User: The target is a methyltransferase domain protein, with this sequence: MRALQDIQGLKFPDDYVIRHFYKTGLHNRKGHVLEVGCAAGNNLMLYADYGWQVTGVDILPEALAQARHNLGPDATLIEASADDGLPAGITQPVDVVLLPNVLCYLRDEGVAALAKAVCAHAAPGASLFVRTRLIDDYRYSKGEPAGPDSFILDTVETGEAGLFHRFYSRDALVDLITGAFGVVNPSIFHIRFDNHQAGQLIANNSDLVIWGEMAS

The starting minibinder is: RLSYVEMMEVLYTEPGLTEDDIDELVSKIDGLTEDDTQIVKDIALKVAADGNAVTDEEINEVKEIFLNL

Predicted complex (target, then binder):
């Protein structure tokens, strides 16, 4: 177990990643987890602590340097954009795919390419985890329109100013996950919350978490 | 010496946790003040009963307590 002071970047896994891991019994088995948009590896550390093979993909080399520090030499860490699917070097099959807070940064054709690649890498019955922002999130419409439910954000308080962001209706996201990703009987959680950051209340955050087994 | 993730494991996997069970669980966290102990216990009870009732603010408060141990 790493001391919290030694961890670079985010210190804890996403709380819904923790819930998914334990509620679906992943702590009682071994396998290969892939995270797309892994950042400094806070979610992958949970899996690594349970002896899973971990693979992280991120576009930011500085994030992957932090992930290497946090995860040690055995993790597979790949610098790549998810816009064109998945890079080479990912051992197949993959038993768990984590997509927390990544789909919102991809255009529709990138999401389609990622879904196809994820399905091609996934073991039968692989578990998919998704978390992304809904159209009723406070950021919706804060920036220049960039397509359907899409904006170049102007929200400096979250560090997202200038970034492309695609928001989902609940139904559109569920259709994507059950269709293109092939998840059957998903678990679905609507998360509406307020954040206090640097003395500022940031109200009306809205995310959907979806997880489930992929049919193929 | 119970970590944050280990505490969450118990809260998510153990059925029927009582207030006494939560008291015992939280007692395994080294270095808590009395005030911080009560905060962690109250939030752990909420997670065990219904994780959806716990706010991000409450979870962040617990995480901050662990960061300062």
């Amino acid at each position: 177990m790493r001391a919290l002071q030694d961890i670079q970047g985010l210190k804890f896994p996403d709380d819904y990643v923790i819930r998914h891991f334990y509620k679906t019994g992943l702590h009682n088995r071994k396998g290969h987890v892939l995270e797309v948009g892994c950042a400094a590896g806070n979610n992958l550390m949970l899996y690594a602590d349970y002896g899973w093979q971990v693979t992280g993909v991120d576009i930011l080399p500085e994030a992957l340097a932090q992930a290497r520090h946090n995860l040690g030499p055995d993790a597979t860490l790949i610098e790549a954009s998810a816009d064109d699917g998945l890079p080479a070097g990912i051992t197949q099959p993959v038993d768990v795919v984590l997509l927390p807070n990544v789909l919102c940064y991809l255009r529709d054709e990138g999401v389609a390419a990622l879904a196809k690649a994820v399905c091609a890498h996934a073991a039968p019955g692989a578990s998919l985890f998704v978390r992304t922002r809904l159209i009723d999130d406070y950021r919706y419409s804060k920036g220049e329109p960039a397509g359907p439910d899409s904006f170049i954000l102007d929200t400096v308080e979250t560090g997202e100013a200038g970034l492309f962001h695609r928001f989902y209706s609940r139904d559109a996201l569920v259709d994507l996950i059950t269709g293109a990703f092939g998840v059957v009987n998903p678990s679905i959680f609507h998360i509406r919350f307020d954040n206090h950051q640097a003395g500022q209340l940031i109200a009306n955050n809205s995310d959907l978490v979806i997880w489930g087994e992929m049919a193929s | 010496r119970l970590s944050y993730v280990e505490m969450m494991e118990v809260l998510y996997t153990e059925p029927g946790l009582t207030e006494d069970d939560i008291d015992e669980l939280v007692s395994k966290i080294d270095g808590l003040t009395e005030d911080d102990t009560q905060i962690v216990k109250d939030i752990a009870l909420k997670v065990a009963a219904d994780g959806n009732a716990v706010t991000d603010e409450e979870i962040n408060e617990v995480k901050e307590i662990f960061l300062n141990l």

All structures and binding effects here are computed, not measured.

What happens in the first step, the binder swap Y12->D?

Expert: Predicted binding is much weaker, so the starting design remains the incumbent. Binder Y12, in helix 1, nestles against target I18, R19, Y22 and K23. The variant has no reliable pose, but a short, charged aspartate probably cannot cover that helical surface as the ring does.

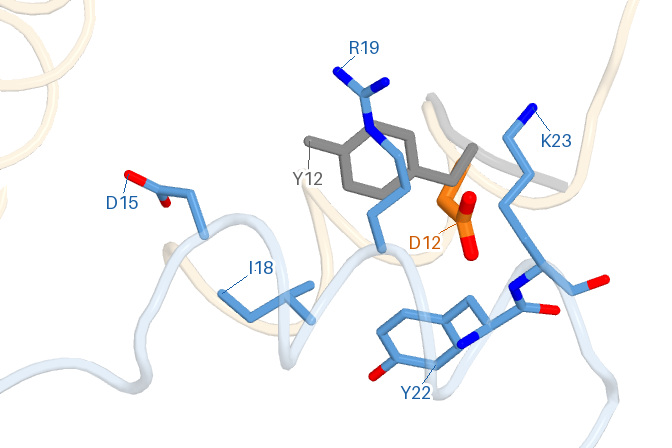
Y12->D overlaid on the earlier pose, with the old side chain gray, the new one orange, and target D15, I18, R19, Y22 and K23 blue. Dashes in these pictures mark polar contacts in a single prediction; the text counts only contacts that most of the models share.

User: What about L67->A?

Expert: It ranks lower and is dropped. In helix 4, binder L67 rests against target loop residues K11 and F12. The new contacts are uncertain, though alanine likely offers too little hydrophobic bulk to reach the phenylalanine.

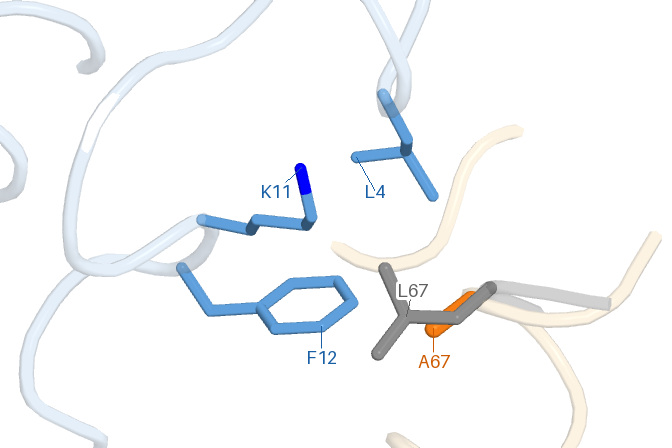
L67->A beside target L4, K11 and F12.

User: How does K63->I fare?

Expert: This swap is predicted to destabilize the complex, and the incumbent stays. Binder K63, also in helix 4, lies along target F12 and forms a salt bridge with target D15. The variant cannot be placed with confidence, but isoleucine has no charge, so losing that pairing is a plausible cause.

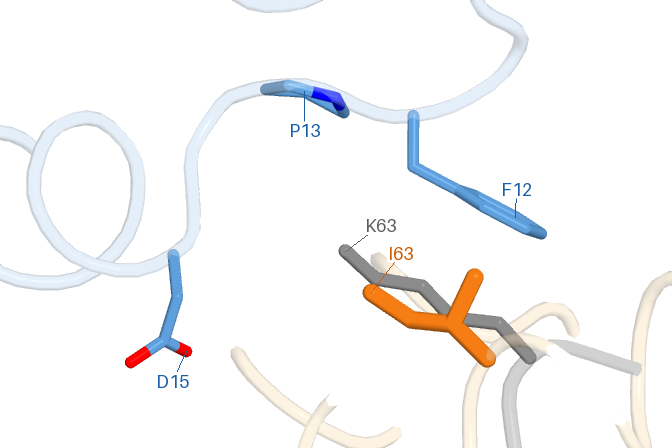
K63->I near target F12, P13 and D15.

User: And Y12->F?

Expert: It is strongly disfavored by the calculation and is not kept. Phenylalanine retains the ring that meets target I18, R19, Y22 and K23, lacking only the hydroxyl. That suggests the hydroxyl matters, although the starting contacts show no hydrogen bond for it and the variant's pose is too uncertain to explain the drop.

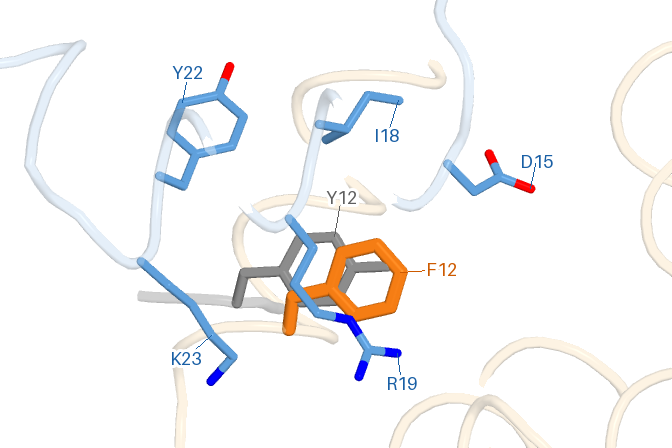
Y12->F among target D15, I18, R19, Y22 and K23.

User: What does D56->Q do?

Expert: Predicted binding is much stronger, making this the new incumbent. Binder D56 in helix 4 leans on target F193. Glutamine keeps that contact and adds a hydrogen bond to target D15. Next door, binder E57 gains a hydrogen bond to the backbone of target D194, though this brings two negative charges close. A longer, neutral amide probably suits these acidic surroundings better than aspartate.

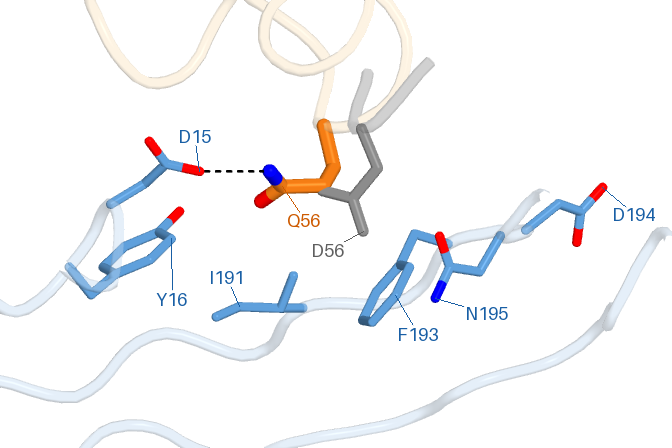
D56->Q with target D15, F193, D194 and their neighbors.

User: Next is G51->E. How does it compare?

Expert: It ranks far higher and joins D56->Q in the incumbent. The binder's loop glycine only grazes target R19. Glutamate settles against that arginine, hydrogen-bonds to it through the binder backbone, and forms a salt bridge with target K23. Fuller contact with this basic patch is the likely benefit.

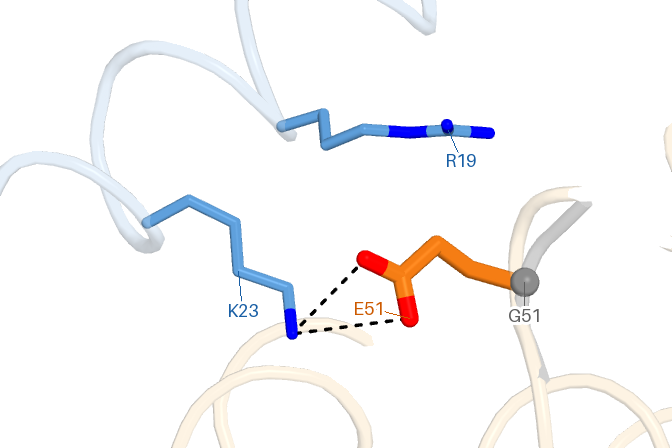
G51->E facing target R19 and K23.

User: What about R1->G?

Expert: Predicted binding is essentially unchanged, so the incumbent stands. Neither residue makes lasting contact with the target from the binder's N-terminal loop.

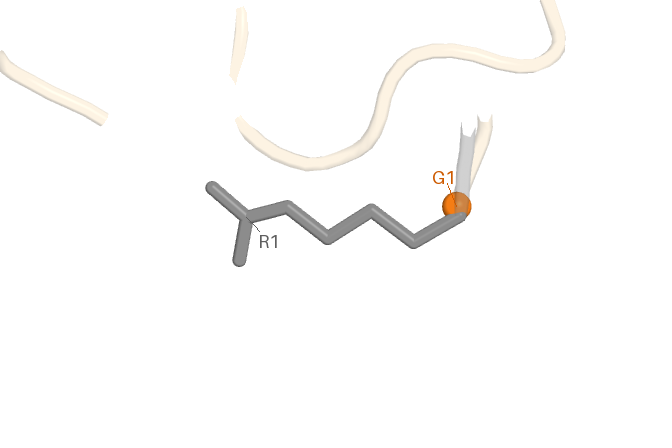
R1->G, with no target residue close enough to draw.

User: What follows from K63->Y?

Expert: Predicted binding is greatly reduced, and lysine stays. The tyrosine touches target F12 and P13 but gives up the salt bridge to target D15. Binder Q56 also loses its hydrogen bond to that aspartate, while binder I59 gains contact with it. Taken with K63->I, this suggests that nonpolar contact cannot replace the positive charge.

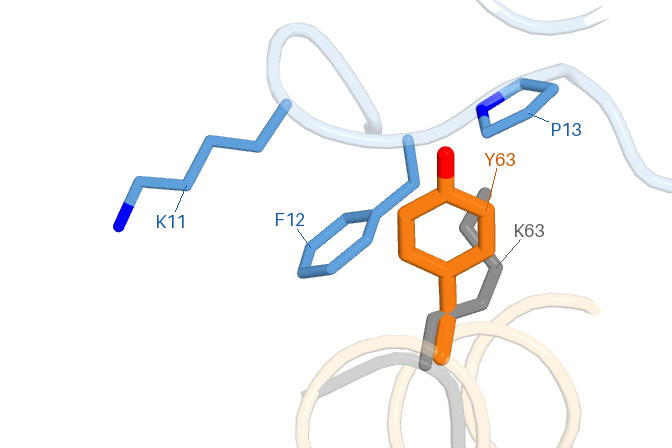
K63->Y near target K11, F12 and P13, with the old binder overlaid on the new pose.

User: And E57->N?

Expert: It ranks about level with the incumbent and is not adopted. Binder E57, in helix 4, touches target F193 and bonds to the backbone of target D194. Asparagine keeps that bond, removes the like-charge pairing, and adds packing and another hydrogen bond with D194, but loses F193. Binder Q56 also picks up target I191. These gains and losses may cancel.

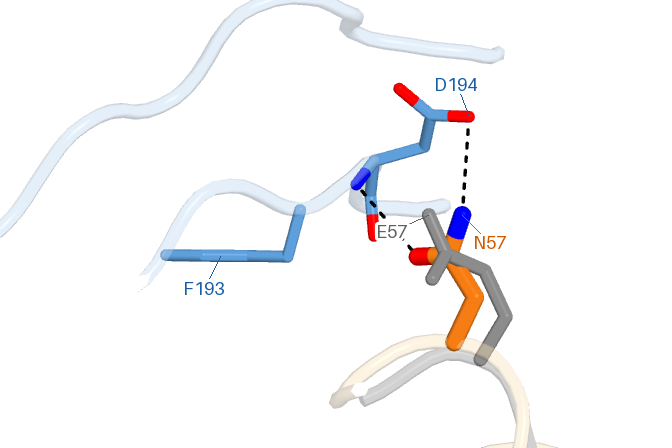
E57->N beside target F193 and D194.

User: This step combines R1->G, I43->F, N52->D and I59->L. What is the result?

Expert: Together they are predicted to stabilize the complex, and all four enter the incumbent. In the binder loop, D52 turns a hydrogen bond with target R19 into a salt bridge. In helix 4, L59 sits against target D15, which the earlier isoleucine only brushes. Binder positions 1 and 43, the latter in helix 3, have no persistent target contact before or after. The swaps at 52 and 59 are plausible contributors, but neither is tested alone.

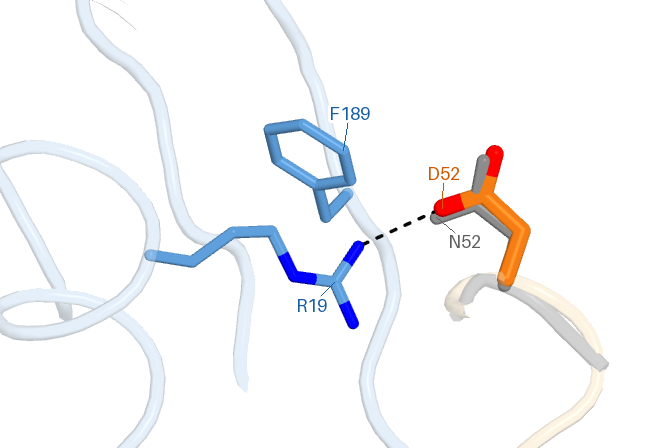
N52->D with target R19 and F189.

User: How about V5->M, E9->F, Y12->D and E57->F?

Expert: The set ranks far lower and is discarded. In the incumbent's helix 1, V5 touches target P13 and Y22, while E9 touches Y22 and hydrogen-bonds to target Y50. The incumbent's Y12 has a backbone hydrogen bond with target K23 besides its packing, and binder E57 meets target F193 and D194. No dependable pose emerges for the variant. Y12->D could account for the drop, given its earlier result, but the other swaps may contribute.

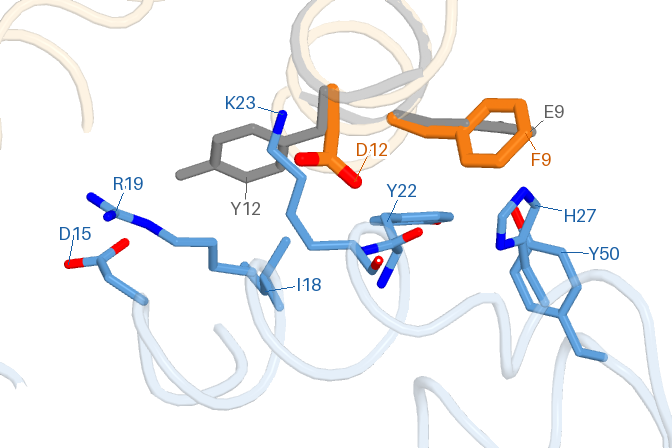
Y12->D and E9->F overlaid on the earlier pose, near target I18, R19, Y22, K23 and Y50.

User: What about E9->G, E51->P, D52->N and L59->F?

Expert: Predicted binding is roughly unchanged, and the incumbent holds. Binder G9 loses the bond to target Y50 and most contact with target Y22, which binder V5 also releases. Binder P51 still rests on target R19 but loses the hydrogen bond there and the contacts with target K23. Binder N52 returns to a hydrogen bond with R19, and F59 maintains contact with target D15. The contacts do not explain why these losses cost so little, and the swaps may offset each other.

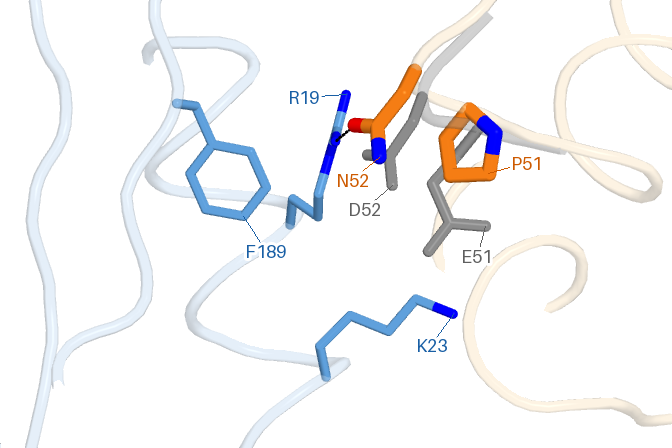
E51->P and D52->N near target R19, K23 and F189.

User: What happens with Y4->S, V5->T, E51->K and L59->M?

Expert: The calculation strongly disfavors them, so none is kept. Binder Y4, in helix 1, lies against target F12 and hydrogen-bonds to target D15, and serine is probably too short to do both. Lysine at binder 51 may repel target R19 and K23. The other swaps alter side chains that meet target P13, Y22 and D15. The pose is unresolved, and no single swap can be blamed.

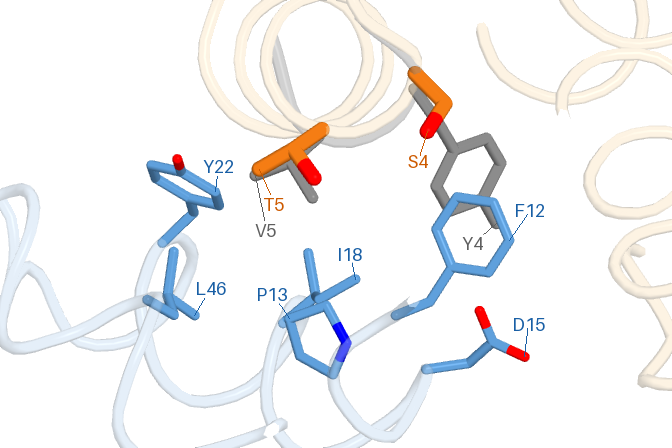
V5->T and Y4->S overlaid on the earlier pose, near target F12, P13, D15 and Y22.

User: How does L67->I fare?

Expert: It ranks about the same, and leucine stays. Isoleucine retains the contact with target F12 but loses the one with target K11, and binder T13 no longer rests against target H27. Alongside L67->A, this suggests that hydrophobic bulk against F12 is what counts.

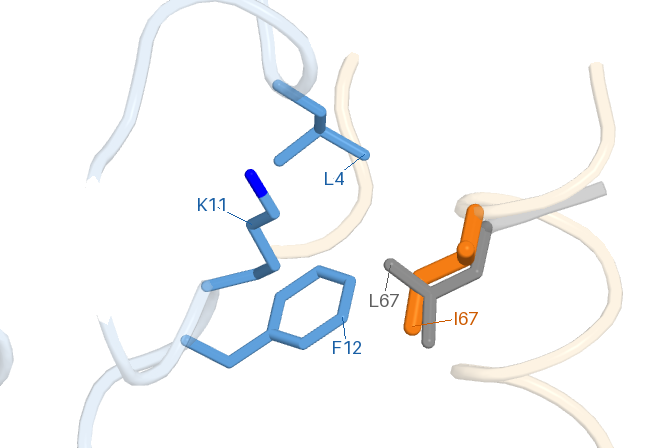
L67->I beside target L4, K11 and F12.

User: And E9->D, E51->F, Q56->F and N60->H?

Expert: Predicted binding is far weaker, leaving the incumbent in place. Phenylalanines cannot reproduce the salt bridge from binder E51 to target K23 or the hydrogen bond from binder Q56 to target D15. The shorter binder D9 may miss target Y50, while binder H60 enlarges a helix 4 residue that only skims target D15 and N195. These remain possibilities, since the swaps come together and yield no trustworthy pose.

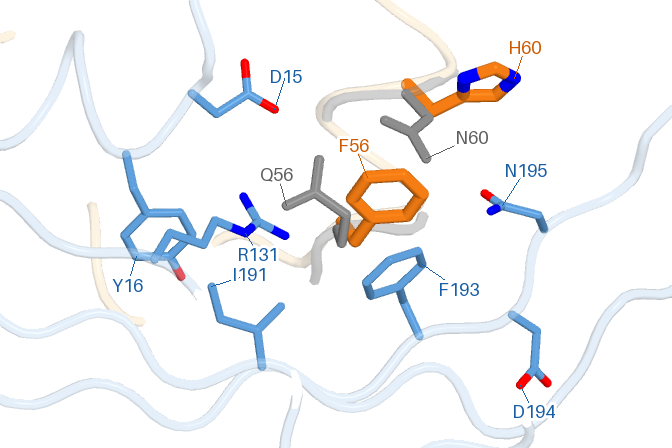
Q56->F and N60->H near target D15, Y16, F193 and N195.

User: What about M8->G, Y12->H, E51->R and E57->D?

Expert: They are predicted to destabilize the complex greatly and are dropped. With no reliable pose, the causes are inferred. Histidine shrinks the ring at binder 12, arginine would face basic target R19 and K23, and aspartate shortens the reach toward target D194. Binder M8 hardly meets target I18, but glycine could loosen helix 1.

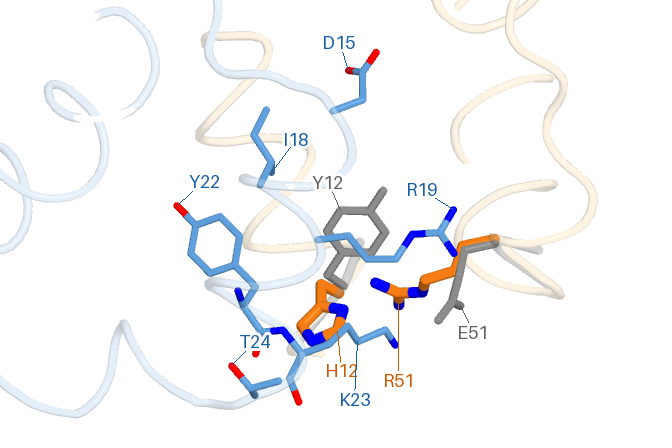
Y12->H and E51->R overlaid on the earlier pose, near target I18, R19, Y22 and K23.

User: Which design ranks highest overall?

Expert: The one carrying R1->G, I43->F, G51->E, N52->D, D56->Q and I59->L, whose predicted binding is far stronger than the start's: GLSYVEMMEVLYTEPGLTEDDIDELVSKIDGLTEDDTQIVKDFALKVAADEDAVTQEELNEVKEIFLNL

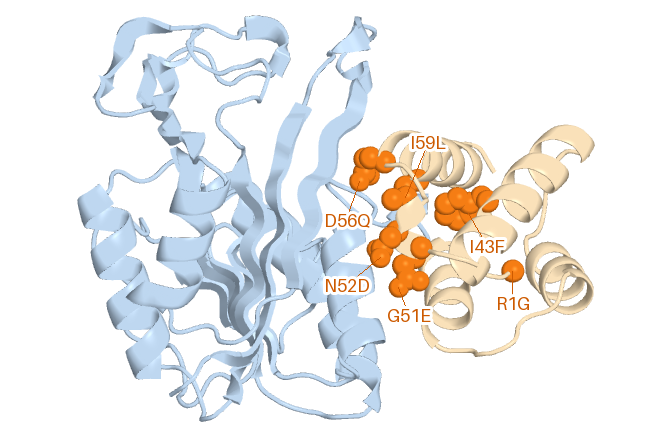
The final complex, with the target pale blue, the binder pale orange and side chains that differ from the start as orange spheres.

User: What does this target want from a binder?

Expert: The predictions favor tyrosine at binder 12 against target I18, R19, Y22 and K23, and leucine or isoleucine at binder 67 against target F12. Around target D15, they favor a positive K63 and a neutral Q56 on the binder, with Y4 supplying another hydrogen bond. Acidic residues at binder 51 and 52 suit target R19 and K23, although proline and asparagine are tolerated in one combination.

The predictions argue against replacing binder Y12, even with phenylalanine, removing the charge at 63, shrinking 67 to alanine, or leaving aspartate at 56 and glycine at 51. Positive residues at binder 51 also look unfavorable, though that evidence comes only from combined swaps.